The target is the IrrE N-terminal-like domain-containing protein, from Gammaproteobacteria: MIYIEGGTKTQRALSKELYYFCSQELAIKKQIDIDLKIQDIENAQAWTDHEGEGKFYIDIEKDLSSDQFITAFCHEMIHVIQHLRDKPISEKEAYQMESGLSEQFKLLNKN

The starting binder is a nanobody, its residues numbered in sequence from 1: EVQLVESGGGLVQAGGSLRLSCVASGITVSGRYMAWYRQPPGNERDWVATILRSIPAYADSVKGRFTVSRDNAKNTLYLQMNSLEPEDTATYYCWDNEDAIWGQGTLVTVSS

Predicted structure:
């Protein structure tokens, strides 16, 4: 389940589509809850916090182009799966995977 | 019942090559989100490479030298390691995202 606070109409629609897309691609099969805030953020474009029990808080900077927003969302979803699988939390992995995910999303959702 | 078994590690001279294998049972490797990690002696596991469907991603330290791939017919994930350096010395682990399963690891030692 994804709850979205703030952002433009386009960003909110993208977030719903991206949540579904990333959940499918990353094989997130169990119920999770994401509270997404699209707001002004200092010193970052996005971050993820895991509260436990499949509950996540994600903040994404609102002053992003659609391409940047898609990339930031994919990046944070890599952190979600790292937490869910008890993997090492790796910014290296997240940065290197975000482009592949975001390009695949844009390919499937052009027009 | 899901198992990942790594092999292909060993001692190699700097500049050499090795191919690691990760044979899966209980799952099919096709299209799955899978990865290679490594643990240098006395250090934490560190991400090396990931493959999701046919799309690979690599840590900067191995990009251009390592290639992740899979052979669906053999149900096997590969890591081709070229231009090996002593800093590549580590136990290498295969990982499967969907079941959150690690292999036992295979040791790679790169000598000067």
């Amino acid at each position: 389940m994804i709850y979205i606070e703030g952002g433009t109409k386009t960003q909110r629609a993208l977030s719903k589509e991206l949540y579904y897309f990333c959940s499918q691609e990353l094989a997130i099969k169990k119920q999770i809850d994401i509270d997404l805030k699209i707001q002004d953020i200092e010193n970052a474009q996005a971050w993820t916090d895991h509260e436990g029990e499949g509950k996540f808080y994600i903040d994404i900077e609102k002053d992003l182009s659609s391409d940047q927003f898609i990339t930031a969302f994919c990046h944070e979803m890599i952190h979600v799966i790292q937490h869910l699988r008890d993997k090492p939390i790796s910014e290296k992995e997240a940065y290197q995977m975000e482009s592949g995910l975001s390009e695949q999303f844009k390919l499937l959702n052009k027009n | 019942e899901v198992q990942l078994v790594e092999s292909g590690g060993g001692l190699v001279q700097a500049g050499g090559s090795l191919r690691l294998s990760c044979v899966a049972s209980g799952i099919t490797v096709s299209g799955r989100y899978m990865a290679w990690y490594r643990q240098p002696p006395g250090n934490e596991r560190d991400w090396v490479a990931t493959i999701l469907r046919s799309i690979p991603a690599y840590a900067d330290s191995v990009k251009g030298r390592f290639t992740v791939s899979r052979d669906n017919a053999k149900n096997t994930l590969y890591l081709q390691m070229n231009s090996l350096e002593p800093e590549d010395t580590a136990t290498y682990y295969c990982w499967d995202n969907e079941d959150a399963i690690w292999g036992q690891g295979t040791l790679v030692t790169v000598s000067s």

Everything here is computed, not measured: the structures are models, and each change in binding is a structure model's own estimate of how good that variant's interface is.

## Round 1: positions 33 and 100

Problem: Would you keep the variant with tyrosine 33 to leucine and alanine 100 to arginine, or drop it?

Solution: Drop it; predicted binding suffers, and the parent sequence stays. In the parent, Tyr33 in CDR1 lies against the target's Leu26 and Met97 and hydrogen-bonds to its Lys87 and Glu93. Ala100 in CDR3 only grazes the target's Arg85. Neither replacement is placed reliably by the model. Leucine cannot replace tyrosine's hydrogen bonds, which may be part of the loss, but the two mutations are not separated.

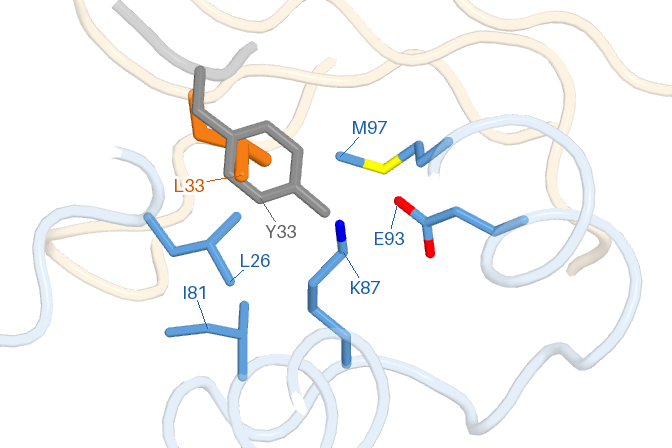
Tyrosine 33 to leucine, with the old side chain in gray, the new one in orange and the target's Leu26, Ile81, Lys87, Glu93 and Met97 in blue. In every panel, a dashed line is a polar contact in that particular model; a bond that most other predictions lack is treated as absent in the text.

## Round 2: positions 55 and 100

Problem: Imagine a version of this binder that differs from the parent sequence only by isoleucine 55 to tryptophan and alanine 100 to aspartate. How would its affinity for the target compare?

Solution: Much higher, by prediction, so this becomes the new parent sequence. Ile55 in CDR2 touches only the target's Gly100. Trp55 also covers Met97, Leu101 and Gln104. In CDR3, Asp100 sits against the target's Arg85 and Asp86 and hydrogen-bonds to the backbone of Asp86. A broad aromatic ring and a negative charge beside Arg85 both plausibly help, though the round cannot divide the credit.

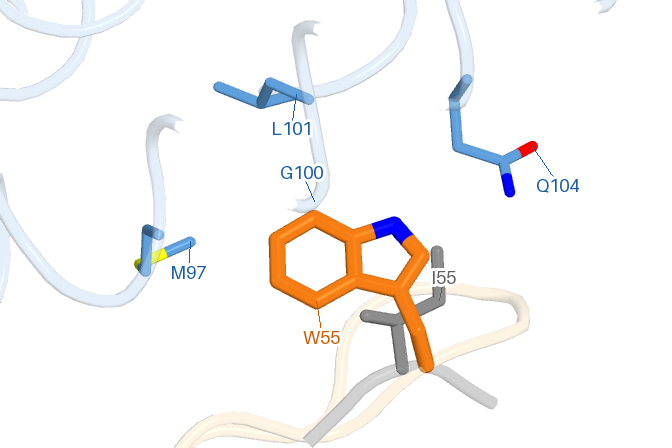
Isoleucine 55 to tryptophan, beside the target's Met97, Gly100, Leu101 and Gln104.

## Round 3: position 54

Problem: Does serine 54 to lysine sacrifice binding strength?

Solution: No, predicted strength improves, and Lys54 joins the parent sequence. The contacts don't really say why. Ser54 in CDR2 only brushes the target's Gln104, and Lys54 makes no steady contact at all. Other binder residues shift instead: Leu52 now reaches the target's Leu101, while Tyr33 gives up its hydrogen bond to Lys87.

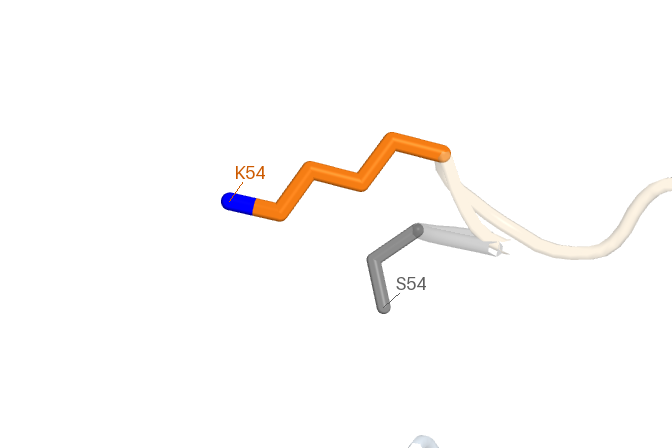
Serine 54 to lysine, with the old binder laid onto the new pose and no target residue close enough to be drawn.

## Round 4: positions 54 and 98

Problem: I'm worried that lysine 54 to serine and glutamate 98 to threonine might wreck binding. Should I be?

Solution: Yes, binding is predicted to worsen greatly, so the parent sequence is unchanged. Residue 54 has no steady contact before or after. Glu98 in CDR3 rests on the target's Ala27 and forms a salt bridge with Lys29, whereas Thr98 keeps only Ala27. Losing the negative charge opposite Lys29 is a likely contributor, but the paired mutations leave that unproven.

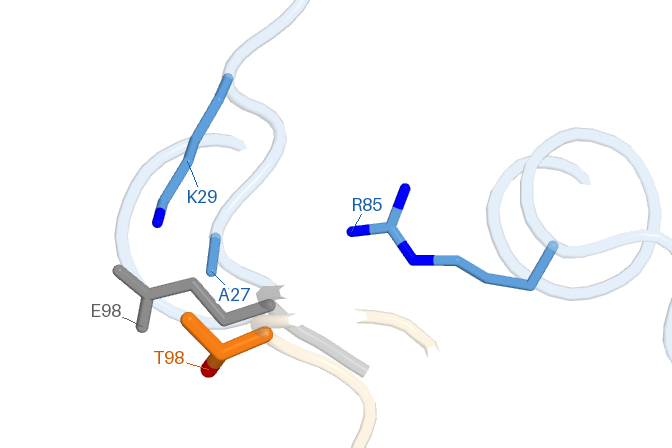
Glutamate 98 to threonine, beside the target's Ala27, Lys29 and Arg85.

## Round 5: positions 54 and 56

Problem: I would like to ask, if you don't mind, whether lysine 54 to serine together with proline 56 to threonine is bad news for the binding of the binder.

Solution: No, it's good news: predicted binding improves, and both mutations enter the parent sequence. Ser54 now hydrogen-bonds to the target's Gln104, which Lys54 did not. Thr56, also in CDR2, makes no steady contact, much as Pro56 barely met Gln96. The new polar contact may help, but the share owed to each mutation is unknown.

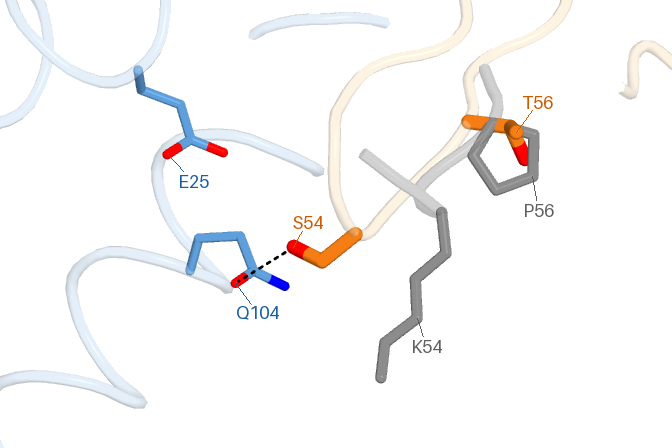
Lysine 54 to serine and proline 56 to threonine, with the old binder laid onto the new pose, near the target's Glu25 and Gln104.

## Round 6: position 58

Problem: Would you keep the tyrosine 58 to proline variant or drop it?

Solution: Drop it; predicted binding suffers, and the parent sequence stands. Residue 58, in CDR2, grazes the target's Gln96 both before and after, so its own contacts don't explain the result. The visible losses lie nearby: Ser54 no longer hydrogen-bonds to the target's Gln104, nor Lys63 to its Gln96. Proline's rigidity may disturb the loop.

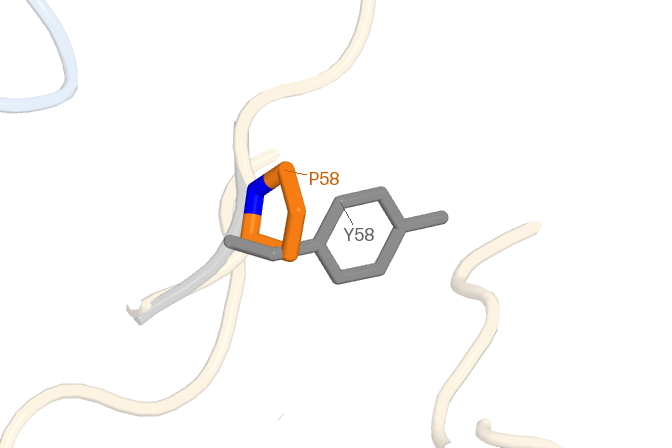
Tyrosine 58 to proline, with no target residue close enough to be drawn.

## Round 7: positions 55 and 98

Problem: Imagine a version that differs from the parent sequence only by tryptophan 55 to histidine and glutamate 98 to histidine. How would its affinity compare?

Solution: Comparable, by prediction, so the parent sequence is kept. Trp55 hydrogen-bonds to the target's Glu25 and covers Met97, Gly100, Leu101 and Gln104. His55 settles differently, touching Met97, Ser99 and Gly100 and hydrogen-bonding to Ser99 and the backbone of Gln96. His98 keeps Ala27 but loses the salt bridge with Lys29. The new polar contacts may offset the losses.

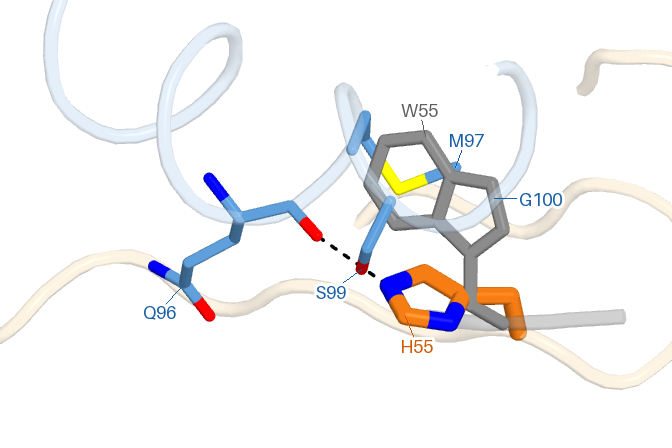
Tryptophan 55 to histidine, with the old binder laid onto the new pose, near the target's Gln96, Met97, Ser99 and Gly100.

## Round 8: position 100

Problem: Does aspartate 100 to glutamine sacrifice binding strength?

Solution: Yes, a great deal of predicted strength is sacrificed, and the parent sequence remains. Asp100 touches the target's Arg85 and Asp86 and hydrogen-bonds to the backbone of Asp86. Gln100 keeps only the contact with Arg85, and the binder's Trp102 also loses its hydrogen bond to the backbone of Asp86. Glutamine is polar but uncharged, so the missing negative charge near Arg85 is a reasonable suspect.

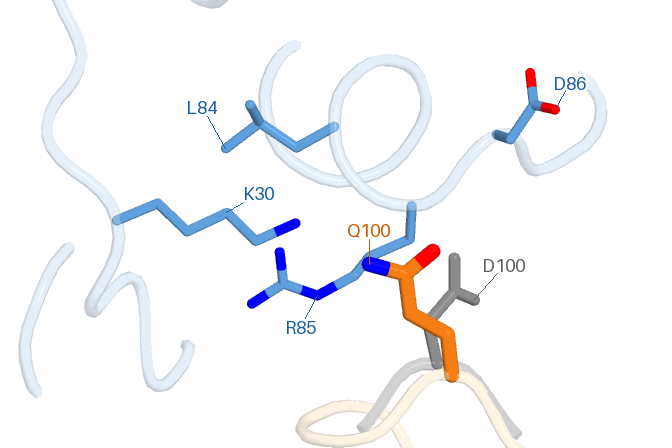
Aspartate 100 to glutamine, beside the target's Lys30, Leu84, Arg85 and Asp86.

## Round 9: positions 55 and 100

Problem: I'm worried that tryptophan 55 to leucine and aspartate 100 to arginine might wreck binding. Should I be?

Solution: Yes, binding is predicted to be far worse, and the parent sequence holds. Leu55 still touches the target's Met97, Gly100 and Leu101, but loses Gln104 and the hydrogen bond to Glu25. Arg100 hydrogen-bonds to the backbone of Arg85, yet no longer reaches Asp86. Setting one positive charge beside another probably hurts, though Leu55 may share the blame.

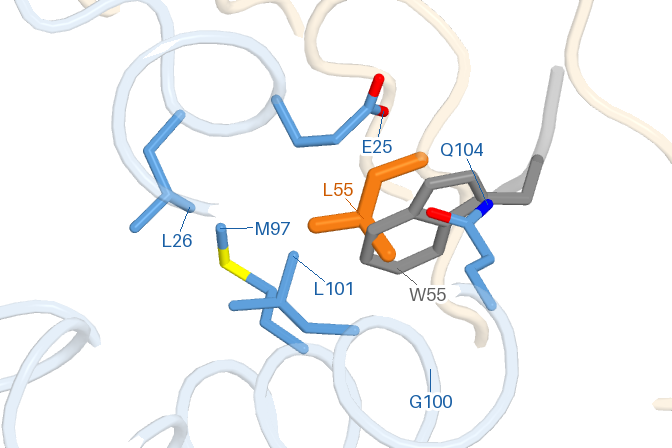
Tryptophan 55 to leucine, beside the target's Glu25, Leu26, Met97, Gly100, Leu101 and Gln104.

## Round 10: position 54

Problem: I would like to ask, if you don't mind, whether serine 54 to glycine is bad news for the binding of the binder.

Solution: Yes, it's bad news: predicted binding weakens, and the parent sequence stays. Glycine has no side chain to replace serine's hydrogen bond to the target's Gln104, which likely matters here. Around it, Trp55 loses its hydrogen bond to the target's Glu25, while the binder's Arg53 gains a salt bridge with that same residue.

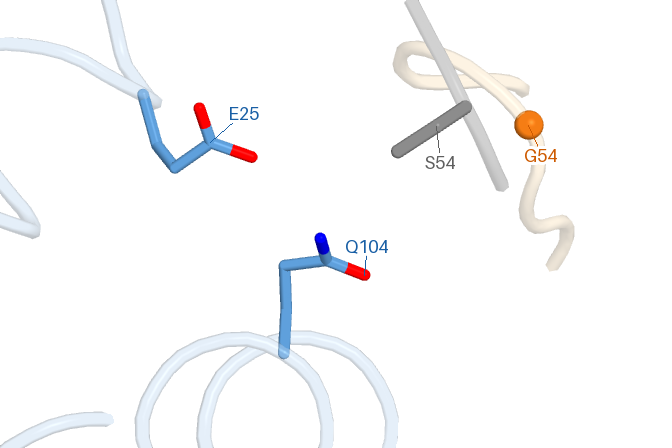
Serine 54 to glycine, beside the target's Glu25 and Gln104.

## Round 11: positions 33 and 57

Problem: Would you keep the variant with tyrosine 33 to tryptophan and alanine 57 to proline, or drop it?

Solution: Drop it; predicted binding suffers badly, and the parent sequence is unchanged. Tyr33 touches the target's Leu26 and Met97 and hydrogen-bonds to Lys87. Ala57 in CDR2 barely meets Gln96 and Met97. Neither new residue is placed with confidence, so the contacts cannot say which one does the harm. Tryptophan's greater bulk may not fit where tyrosine sits.

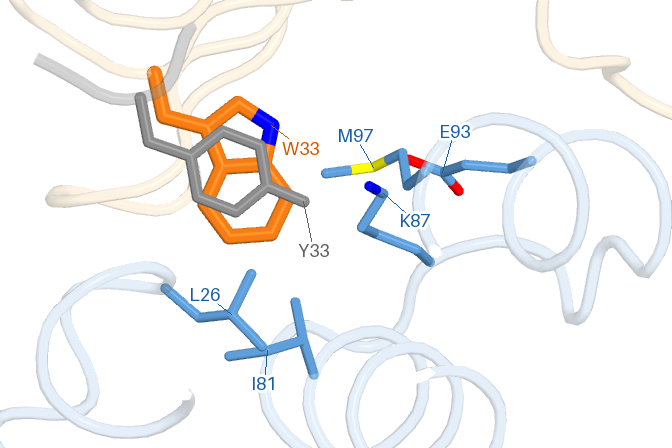
Tyrosine 33 to tryptophan, beside the target's Leu26, Ile81, Lys87, Glu93 and Met97.

## Round 12: positions 33 and 55

Problem: Imagine a version that differs from the parent sequence only by tyrosine 33 to leucine and tryptophan 55 to leucine. How would its affinity compare?

Solution: Much lower, by prediction, so the parent sequence stays. Leu33 only skims the target's Leu26 and Met97 and loses the hydrogen bond to Lys87. Leu55 keeps Met97 and Gly100 but gives up Glu25, Leu101 and Gln104. Replacing two aromatic residues with smaller, nonpolar ones probably costs both contact and hydrogen bonding.

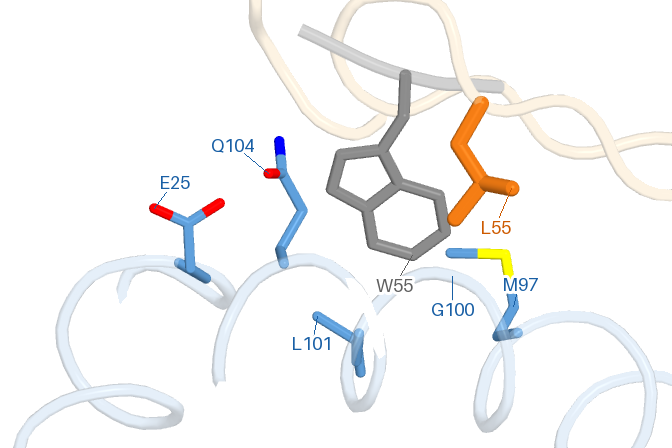
Tryptophan 55 to leucine, beside the target's Glu25, Met97, Gly100, Leu101 and Gln104.

## Round 13: positions 55 and 100

Problem: Does changing tryptophan 55 to isoleucine and aspartate 100 to glycine sacrifice binding strength?

Solution: Yes, a large amount by prediction, and the parent sequence remains. Ile55 holds only the target's Met97 and Gly100. Gly100 of the binder makes no steady contact, so the links to the target's Arg85 and Asp86 vanish, as does Trp102's hydrogen bond to the backbone of Asp86. Lost side-chain size at both sites fits the result, with the shares unresolved.

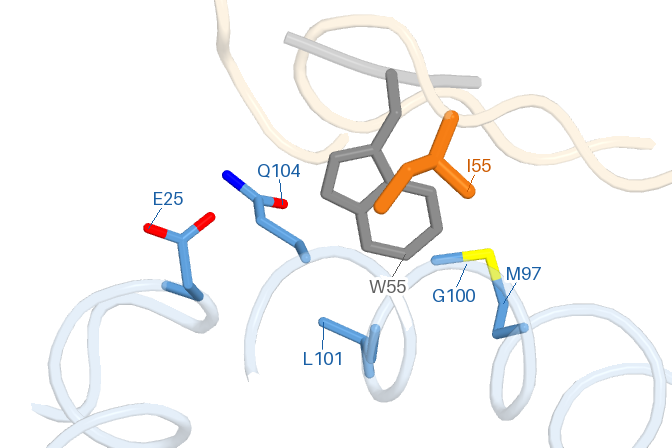
Tryptophan 55 to isoleucine, beside the target's Glu25, Met97, Gly100, Leu101 and Gln104.

## Round 14: positions 52 and 55

Problem: I'm worried that leucine 52 to tyrosine and tryptophan 55 to threonine might wreck binding. Should I be?

Solution: No, the pair seems to leave predicted binding alone, and the parent sequence is kept. Thr55 touches only the target's Met97 and Gly100. Leu52, also in CDR2, lies on Glu25 and Met97, whereas Tyr52 hydrogen-bonds to Glu25 and covers Gly100 and Leu101. The new aromatic residue may take over part of Trp55's work.

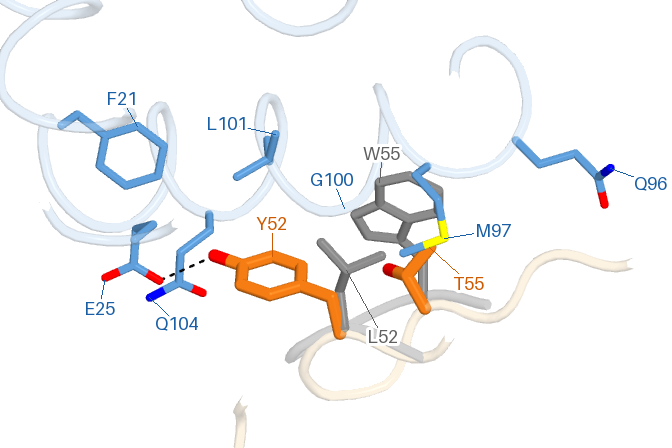
Leucine 52 to tyrosine and tryptophan 55 to threonine, with the old binder laid onto the new pose, near target residues including Glu25, Met97, Gly100 and Leu101.

## Round 15: positions 97 and 100

Problem: I would like to ask, if you don't mind, whether asparagine 97 to leucine with aspartate 100 to proline is bad news for the binding of the binder.

Solution: Yes, it's very bad news by prediction, and the parent sequence stands. Asn97 in CDR3 hydrogen-bonds to the target's Arg85 and to the backbone of Leu26, and its own backbone makes another hydrogen bond to Arg85. Asp100 holds Arg85 and Asp86. The model places neither replacement reliably. Both new side chains are nonpolar where polar ones served, a likely but unseparated cause.

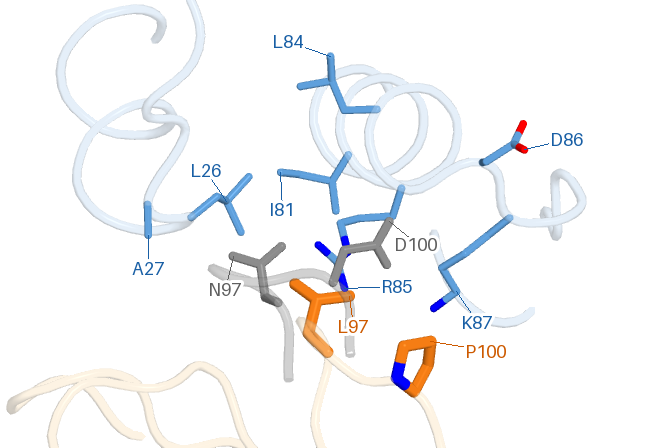
Asparagine 97 to leucine and aspartate 100 to proline, near target residues including Leu26, Arg85, Asp86 and Lys87.

## Round 16: position 55

Problem: Would you keep the tryptophan 55 to histidine variant or drop it?

Solution: Drop it; predicted binding suffers heavily, and the parent sequence stays. His55 touches the target's Gly100 and Gln104 and hydrogen-bonds to the backbone of Gly100, but loses Glu25, Met97 and Leu101. Histidine's smaller ring probably covers too little. Yet the same mutation holds level in round 7 beside His98, in a different pose, and the contacts don't settle why.

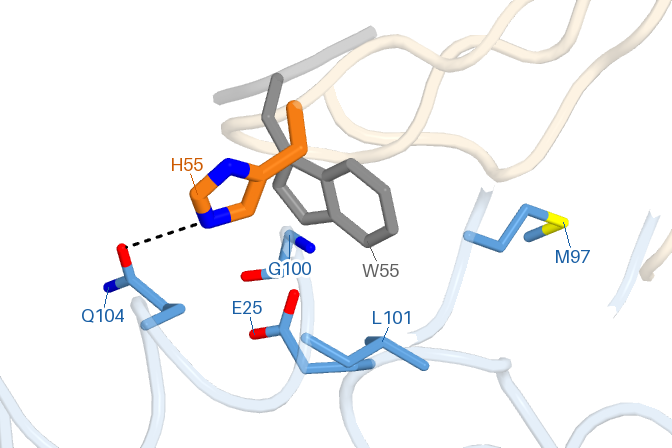
Tryptophan 55 to histidine, beside the target's Glu25, Met97, Gly100, Leu101 and Gln104.

## The best design

The overall best is the parent sequence set in round 5. It differs from the start by isoleucine 55 to tryptophan, proline 56 to threonine and alanine 100 to aspartate, and is predicted to bind far better: EVQLVESGGGLVQAGGSLRLSCVASGITVSGRYMAWYRQPPGNERDWVATILRSWTAYADSVKGRFTVSRDNAKNTLYLQMNSLEPEDTATYYCWDNEDDIWGQGTLVTVSS

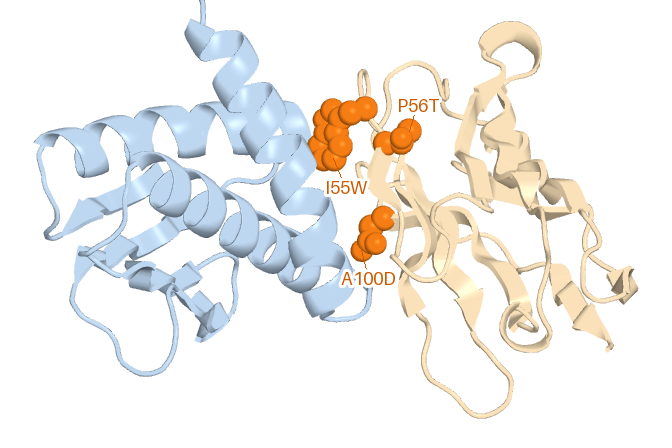
The whole final complex, with the target in pale blue, the binder in pale orange and the side chains that differ from the start as orange spheres.

## What this target wants from a binder

Problem: Which positions carry the interface, and what does each need?

Solution: At 55, the predictions favor a large aromatic side chain, tryptophan, over the target's Met97, Gly100, Leu101 and Gln104. Histidine alone does far worse, and leucine and isoleucine fail in company with other mutations. Histidine with His98, and threonine with Tyr52, hold level, so the preference depends on its neighbors.

At 100, they favor aspartate beside the target's Arg85 and Asp86. Glutamine alone is far worse, and arginine, glycine and proline all appear in poor pairs.

At 33, tyrosine looks best, combining contact with Leu26 and Met97 and a hydrogen bond to Lys87. Leucine and tryptophan do badly, though never tested alone. Asn97 seems worth keeping for its hydrogen bonds, on the evidence of one paired test.

At 54, serine suits the final design and glycine weakens it, but lysine helped in an earlier setting. At 98, glutamate matches Lys29's charge; threonine appears in a poor pair, histidine in a neutral one. Tyr58 is better not made proline.

The binder's Asp46, which forms a salt bridge with the target's Lys92, and Trp47 and Trp95 also line the modelled interface, but no round tests them. Above all, the predictions advise against trimming Trp55 without compensation, or removing the negative charge at 100.